Side-chain replacements in a minibinder against a TfoX C-terminal domain protein

The binder covers a patch of helices and loops on a TfoX C-terminal domain-containing protein from Hyphomicrobiales. On this surface, a tryptophan and several other nonpolar side chains lie among positively charged lysines and arginines. Nothing here has been assayed: all structures and effects on binding are computed predictions.

Target sequence: MKRLEWCILSKSISQLRNLGPKTEYMLSEVDVCSEDDLRELGSVQAYQRLKFRFGRGVSILALYAMEACLRDCDWRDLSAEDKKELKARVAQAD

Starting minibinder, 92 residues: NNNLAKRKEIIKIVKQVAKLLLSKGKKVDDDLYTEVALLVVEVAKRMGYDPDFADEIMINMDYDEFVEFVKAAKKEDADPEIIALTEDVMSQ

Co-folded model of the target and the binder:
Amino acid sequence: MKRLEWCILSKSISQLRNLGPKTEYMLSEVDVCSEDDLRELGSVQAYQRLKFRFGRGVSILALYAMEACLRDCDWRDLSAEDKKELKARVAQAD
Amino acid sequence: NNNLAKRKEIIKIVKQVAKLLLSKGKKVDDDLYTEVALLVVEVAKRMGYDPDFADEIMINMDYDEFVEFVKAAKKEDADPEIIALTEDVMSQ
């Protein structure tokens, strides 16, 4: 991978699709500081860390936003079945 | 504070959508929050607001904020325009 292409593809959390500065701050508090970190961990495990650290300070939309980011789609385009499966995975990871 | 005024209008839509859904027997939970968020973005778009701005507000809202807006919505009068738009979006 060329350095320029790597730099262009290397995004902060707040620059990722569906995500912003609040999500970036929260993820940094649980050691998820980059797009690569989020992709390695996955949305479900990242959300579990956020829920453990922040409780009510994080909403279910954070889970959907992170998953949609990883799928490169708008979180509003996740299907009802997609959201149901994500919630089931979160419940199993408890 | 043009963004502040716009945010207040989006929050008005949040309250009206939540009020409508509660009148249909919905519970205050993550599913209600998700449904409100989806409806708010579409209703805001139809009212001429930037849907990306509405989306940002909903993603950055925490659950405790949402619950407080739901409480406030119970005390507010229904807005017929927002209700009609919401019901139209729901029918699609």

Binder helix 2 lies across target I60, L61, Y64 and W75. Helix 3 meets target W75, R76 and K22, while the following loop and helix 4 reach target G57 and R56. Each candidate is made from the best design so far, called the reference, and compared with it. The starting design is the first reference.

(1) Predicted binding by the D30L candidate trails far behind that of the reference. Binder D30, in helix 2, rests against target I60. Leucine might seem a natural partner for isoleucine, yet the candidate cannot be placed reliably on the target, so there are no new contacts to explain the loss.

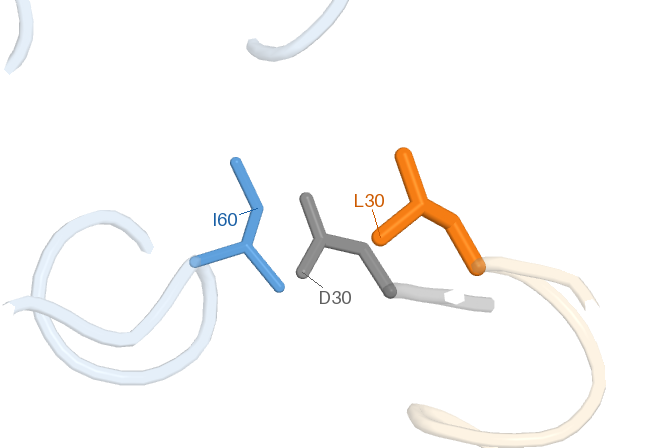
D30L beside target I60, with the old side chain in gray, the new one in orange and the target in blue. These views use one predicted model apiece and draw its polar contacts as dashes; the text follows the consensus of the predictions, so the two can differ.

(2) The candidate combining N60Q and D62K is expected to bind far less tightly than the reference. Binder N60, in helix 3, makes a backbone hydrogen bond with target K22, and loop residue D62 forms a salt bridge with the same lysine. No dependable complex emerges after the change. Charge repulsion is plausible, but the two replacements cannot be judged separately.

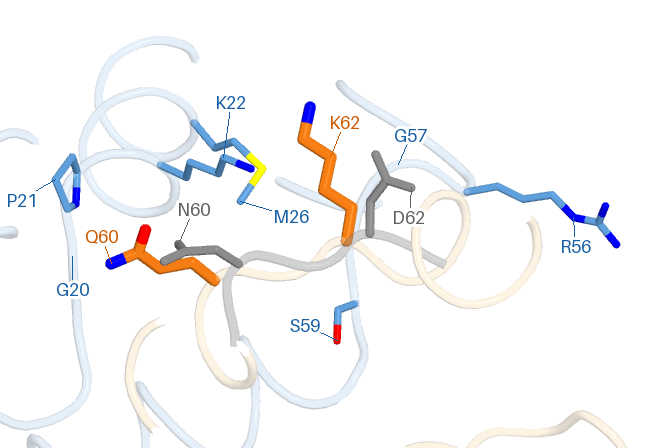
N60Q and D62K, with target K22, M26, R56 and G57 among their neighbours.

(3) Put simply, T34F makes the modelled binder hold the target much less tightly. Binder T34, in helix 2, fits among target L61, Y64 and K83. With phenylalanine the binding arrangement becomes uncertain, suggesting that a large ring suits this site less well than compact threonine.

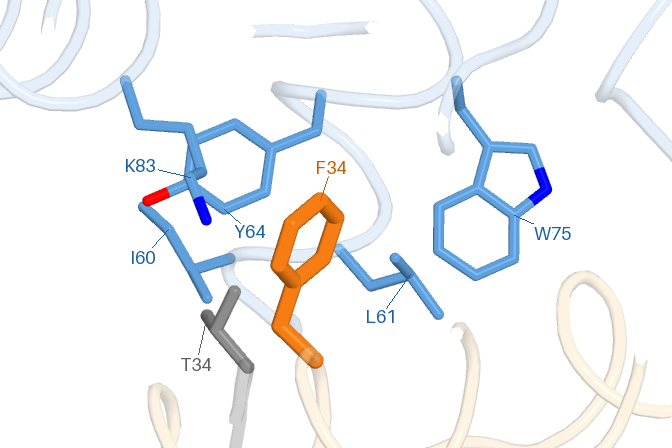
T34F among target I60, L61, Y64, W75 and K83.

(4) For D30F, the computed change in binding is a large decrease. An aromatic ring replaces the aspartate next to target I60, and again the binder finds no well-defined position. Offering that isoleucine more nonpolar surface apparently does not make up for losing the aspartate.

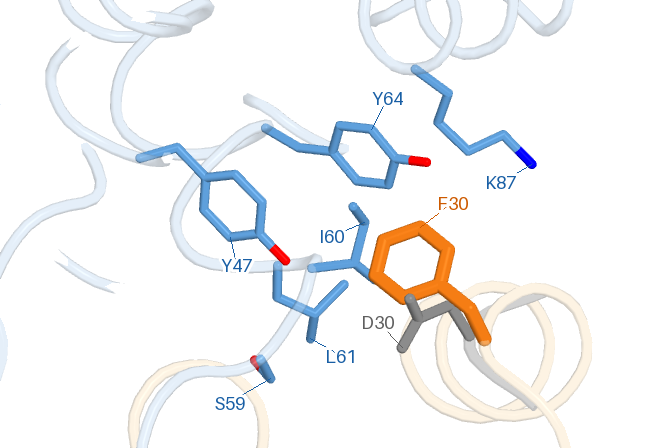
D30F laid onto the reference pose, near target Y47, I60, Y64 and K87.

(5) Predicted binding by the L38E candidate resembles that of the reference. Binder L38, in helix 2, leans on target W75 and R76. Glutamate still touches the tryptophan and exchanges the arginine contact for a salt bridge with target K83. Gain and loss seem to balance, and the reference keeps leucine.

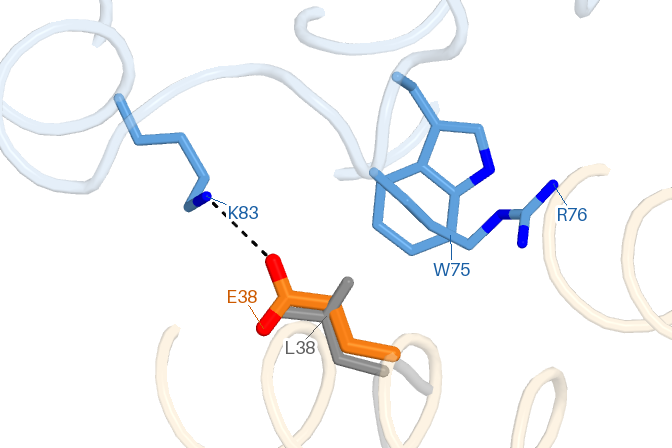
L38E with target W75, R76 and K83.

(6) Taken alone, D30V is predicted to loosen binding greatly. Valine is close to aspartate in size, yet it too leaves the placement beside target I60 unresolved. Since three different hydrophobic residues fare alike, the polarity or charge of binder D30 probably matters.

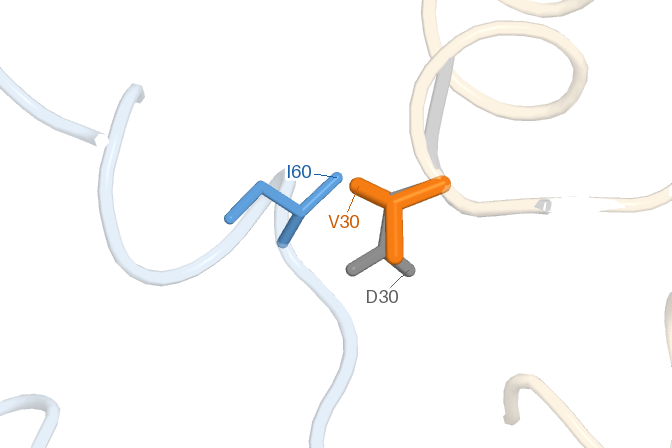
D30V laid onto the reference pose, beside target I60.

(7) In short, A37W makes the binder cling far less tightly in the prediction. The methyl group of binder A37, in helix 2, sits against target L61 and W75. The candidate yields no trustworthy complex, most likely because tryptophan needs more room than this close approach allows.

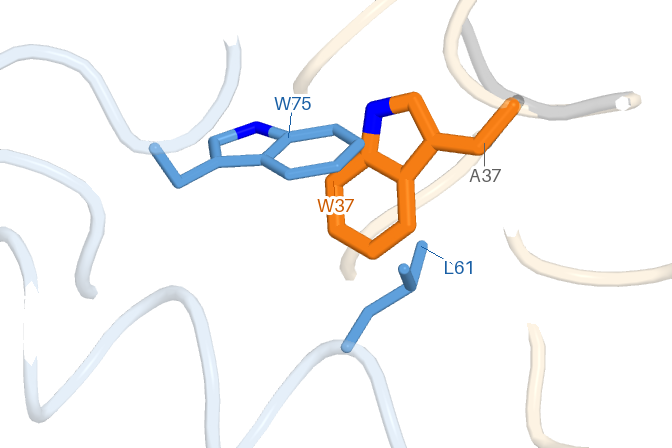
A37W laid onto the reference pose, with target L61 and W75.

(8) The predicted effect of D55N on binding is an increase. Binder D55, in helix 3, touches and hydrogen bonds to target W75 and forms a salt bridge with target R76. Asparagine retains the hydrogen bond and simply lies against the arginine. With target D74 nearby, a negative charge here may cost more than the salt bridge repays. This candidate becomes the reference.

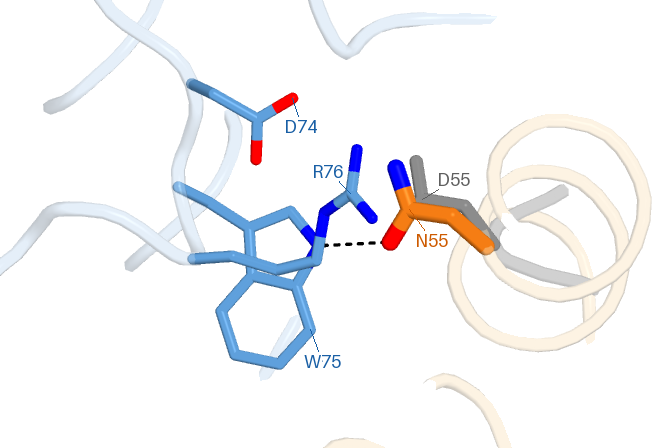
D55N with target D74, W75 and R76.

(9) With A37R and Y63E together, computed binding falls far short of the reference. Binder A37 touches target W75, and binder Y63, in helix 4, lies on target R56 and S59. Neither new residue can be located with confidence. Crowding by arginine, loss of the tyrosine ring, or both could be responsible.

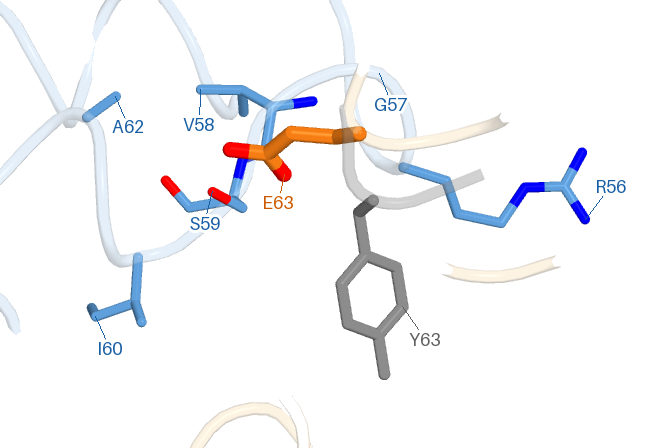
Y63E laid onto the reference pose, near target R56, G57, V58 and S59.

(10) On its own, D62S is expected to tighten binding greatly. In the binder's loop, D62 contacts target G57 and pairs with the charge of target K22, whereas serine keeps only the glycine contact. The contacts do not explain the gain, although a smaller residue may let the loop settle more comfortably. D62S joins D55N in the reference.

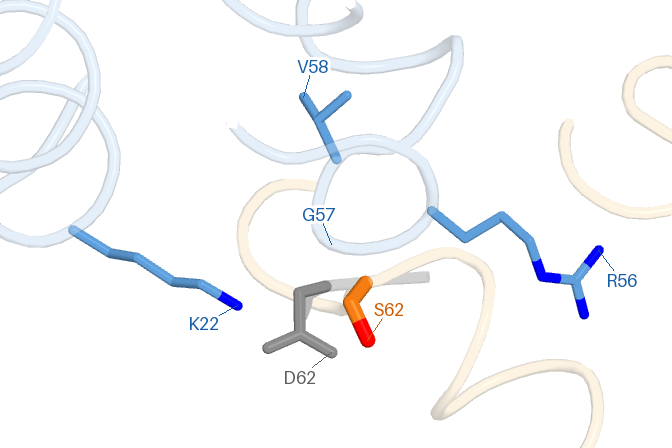
D62S with target K22, R56, G57 and V58.

(11) Put plainly, I59S gives the binder a much weaker predicted grip. Binder I59, in helix 3, nestles against target N18 and W75, which serine only grazes. Hydrogen bonds appear elsewhere, from binder N60 to target T23 and from binder M61 to target S59, but they apparently cannot replace the lost nonpolar packing.

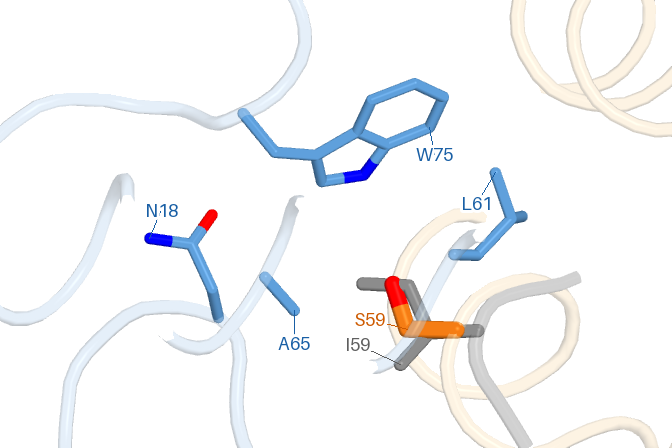
I59S among target N18, L61, A65 and W75.

(12) For N60W with Y63M, the modelled change in binding is a decrease. Both positions keep their backbone hydrogen bonds. Binder W60 reaches beyond target K22 to T23 and M26, and binder M63 touches target S59 as well as R56. Elsewhere, binder T34 gains contact with target L61, while binder E65 loses its salt bridge to target K22. Broader contact need not mean a better fit, though neither replacement can be blamed individually.

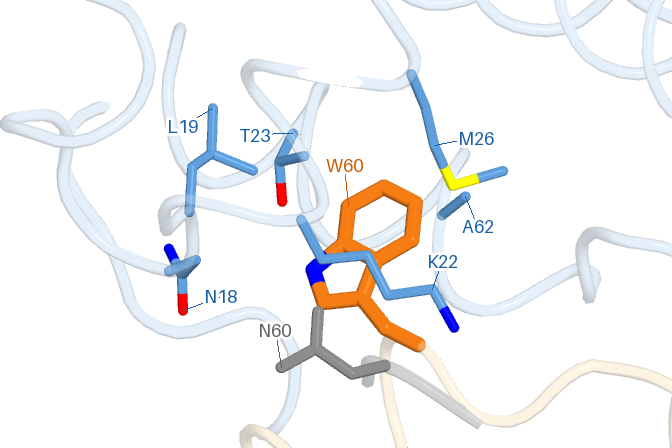
N60W with target N18, K22, T23 and M26.

(13) Predicted binding by the candidate carrying Y33Q and L38Q is close to that of the reference. In helix 2, binder Y33 covers target S59 and L61, which glutamine hardly reaches. Binder Q38 keeps target W75 but loses target R76, as does binder D52. New contacts from binder T34 to target L61 and from binder M61 to target S59 may compensate. Neither replacement is carried forward.

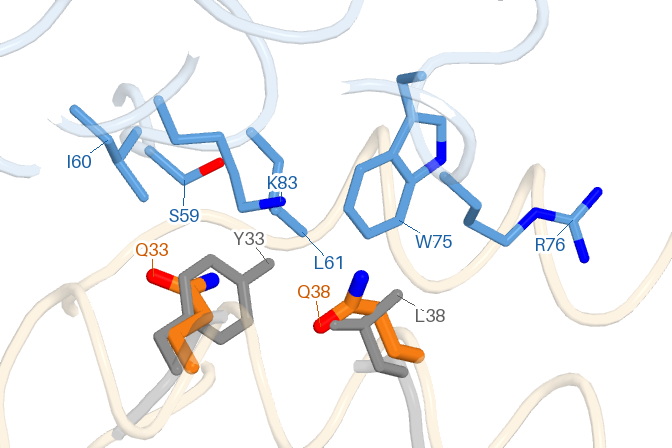
Y33Q and L38Q with target S59, L61, W75 and R76.

(14) Taken alone, the N55S candidate is expected to bind more tightly than the reference. Serine preserves the hydrogen bond to target W75 while giving up the contact with target R76. Binder A37 regains target L61, hinting that the shorter side chain permits closer seating. The gain comes even though binder E65 loses its salt bridge to target K22 and binder D52 approaches the like charge of target D74. The reference now carries S55 and S62.

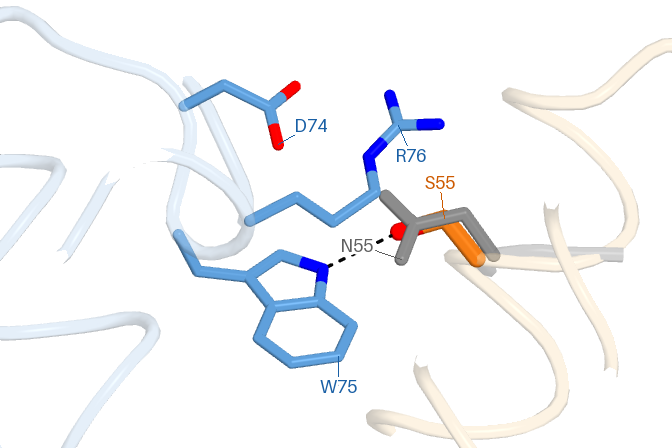
N55S with target D74, W75 and R76.

(15) Simply stated, Y33M and E56Q together make the modelled binder stick more tightly. Methionine takes over the tyrosine's packing against target S59 and L61. In helix 3, binder E56 merely brushes target P21, whereas glutamine hydrogen bonds to the backbone of target N18. An amide can donate such bonds, which a carboxylate cannot. Binder Y63 also picks up target S59. The credit belongs to the pair, and both enter the reference.

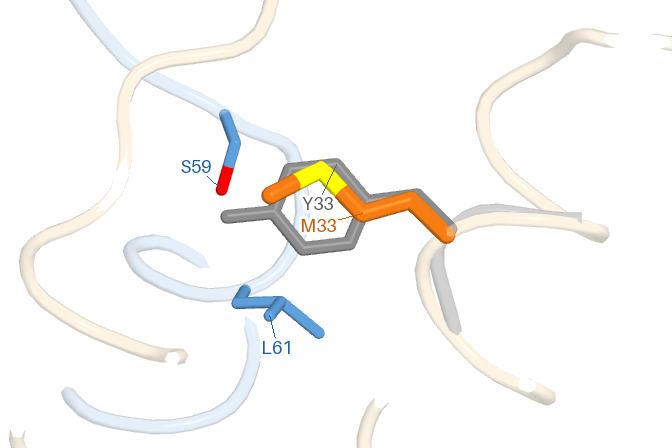
Y33M with target S59 and L61.

(16) The computed effect of Q56N with S62Y is a decrease in binding. Asparagine, one carbon shorter than glutamine, loses the hydrogen bond to target N18. Tyrosine adds target M26 to the contact with target G57, but binder Y63 and D64 lose their backbone pairing with target R56, and Y63 bonds to target G57 instead. Either the shorter reach or the shifted backbone pairing could account for the decline.

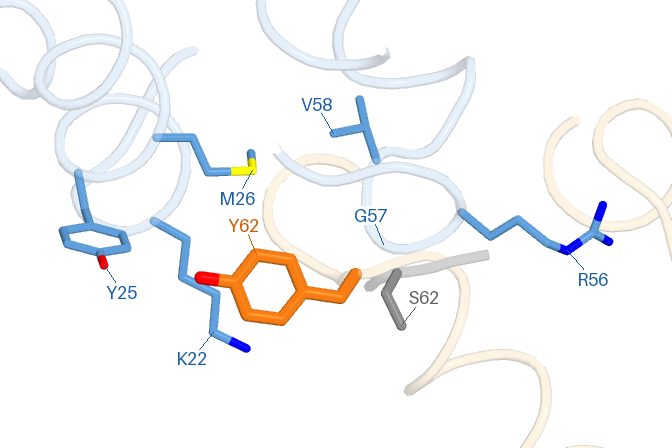
S62Y with target K22, Y25, M26, R56 and G57.

(17) With T34F and I59N, predicted binding lags far behind that of the reference. Binder F34 keeps target Y64 and K83 and adds target L61 and W75. Binder I59 had rested on target A65 and W75. Asparagine loses the alanine and hydrogen bonds to the tryptophan and the backbone of target N18, while binder Q56 loses its own bond there. The result agrees with the earlier costs of bulk at 34 and polarity at 59, without separating them.

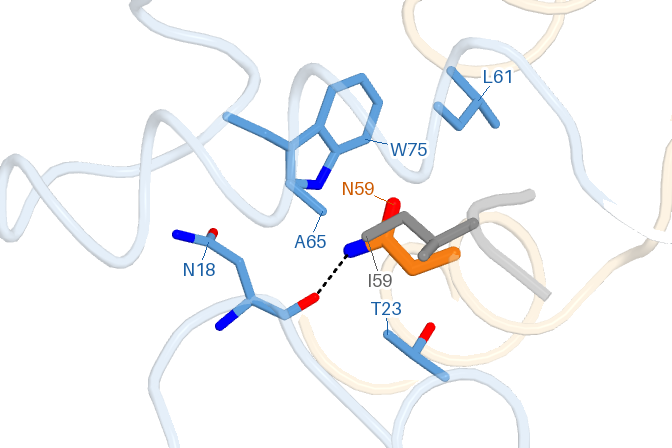
I59N among target N18, T23, L61, A65 and W75.

(18) By itself, S62N is expected to weaken binding. Serine and asparagine both touch target G57, so the contacts offer no explanation. Because neutral asparagine, like aspartate, ranks below serine, size may matter in this loop as well as charge.

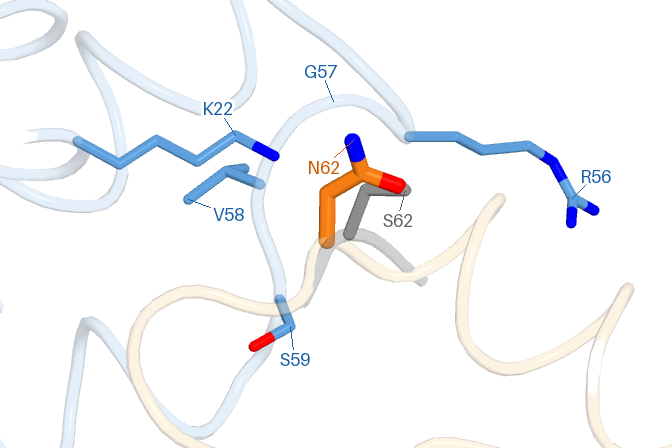
S62N with target K22, R56, G57, V58 and S59.

(19) In brief, A37G leaves the binder's predicted hold about as it was. Removing the methyl group loses the contact with target L61 and leaves only a glancing one with target W75. Binder M58 now meets that leucine, perhaps making up the difference. The reference keeps alanine.

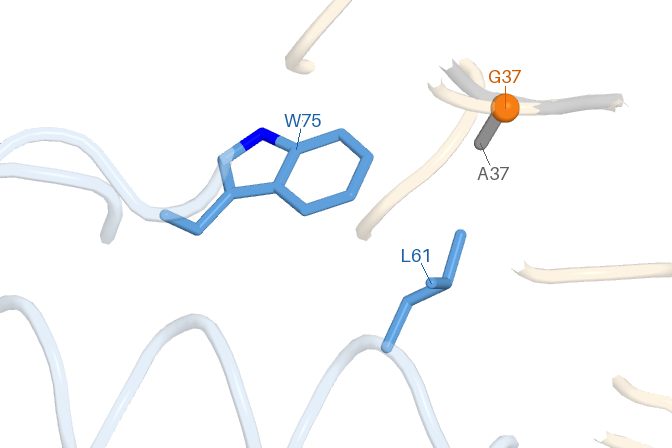
A37G with target L61 and W75.

The best design overall is candidate 15. It differs from the start by Y33M, D55S, E56Q and D62S, has a confidently modelled interface, and is predicted to bind far better.

Final sequence: NNNLAKRKEIIKIVKQVAKLLLSKGKKVDDDLMTEVALLVVEVAKRMGYDPDFASQIMINMSYDEFVEFVKAAKKEDADPEIIALTEDVMSQ

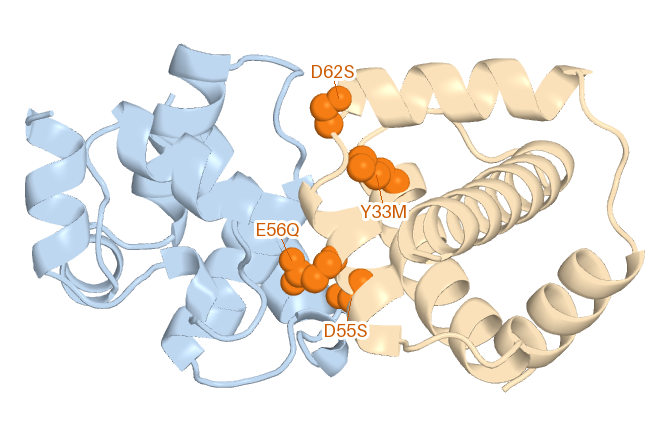
The whole final complex, with the target in pale blue, the binder in pale orange and the side chains that differ from the start as orange spheres.

Against this target, the predictions favor a binder that covers the surface around target L61, Y64, A65 and W75 without crowding it. On the binder, that means nonpolar isoleucine at 59, compact threonine at 34, and alanine or glycine at 37. Positions 33 and 38 are more tolerant, with methionine and leucine in the best design.

Around this core, the predictions favor small, neutral residues at binder positions 55 and 62: one serine hydrogen bonds to target W75 and the other lies against target G57. Glutamine at 56, favored together with methionine at 33, reaches the backbone of target N18. The best design also keeps binder N60 against target K22, pairs the backbone of binder Y63 and D64 with target R56, and retains salt bridges from binder D31, D52 and D64 to target K87, R76 and R56, respectively.

The predictions disfavor hydrophobic replacements for binder D30, bulky residues at 34 or 37, and small polar residues at 59. They also caution against matching every positive charge on the target with an acid, since serine outranks a salt-bridging aspartate at both 55 and 62.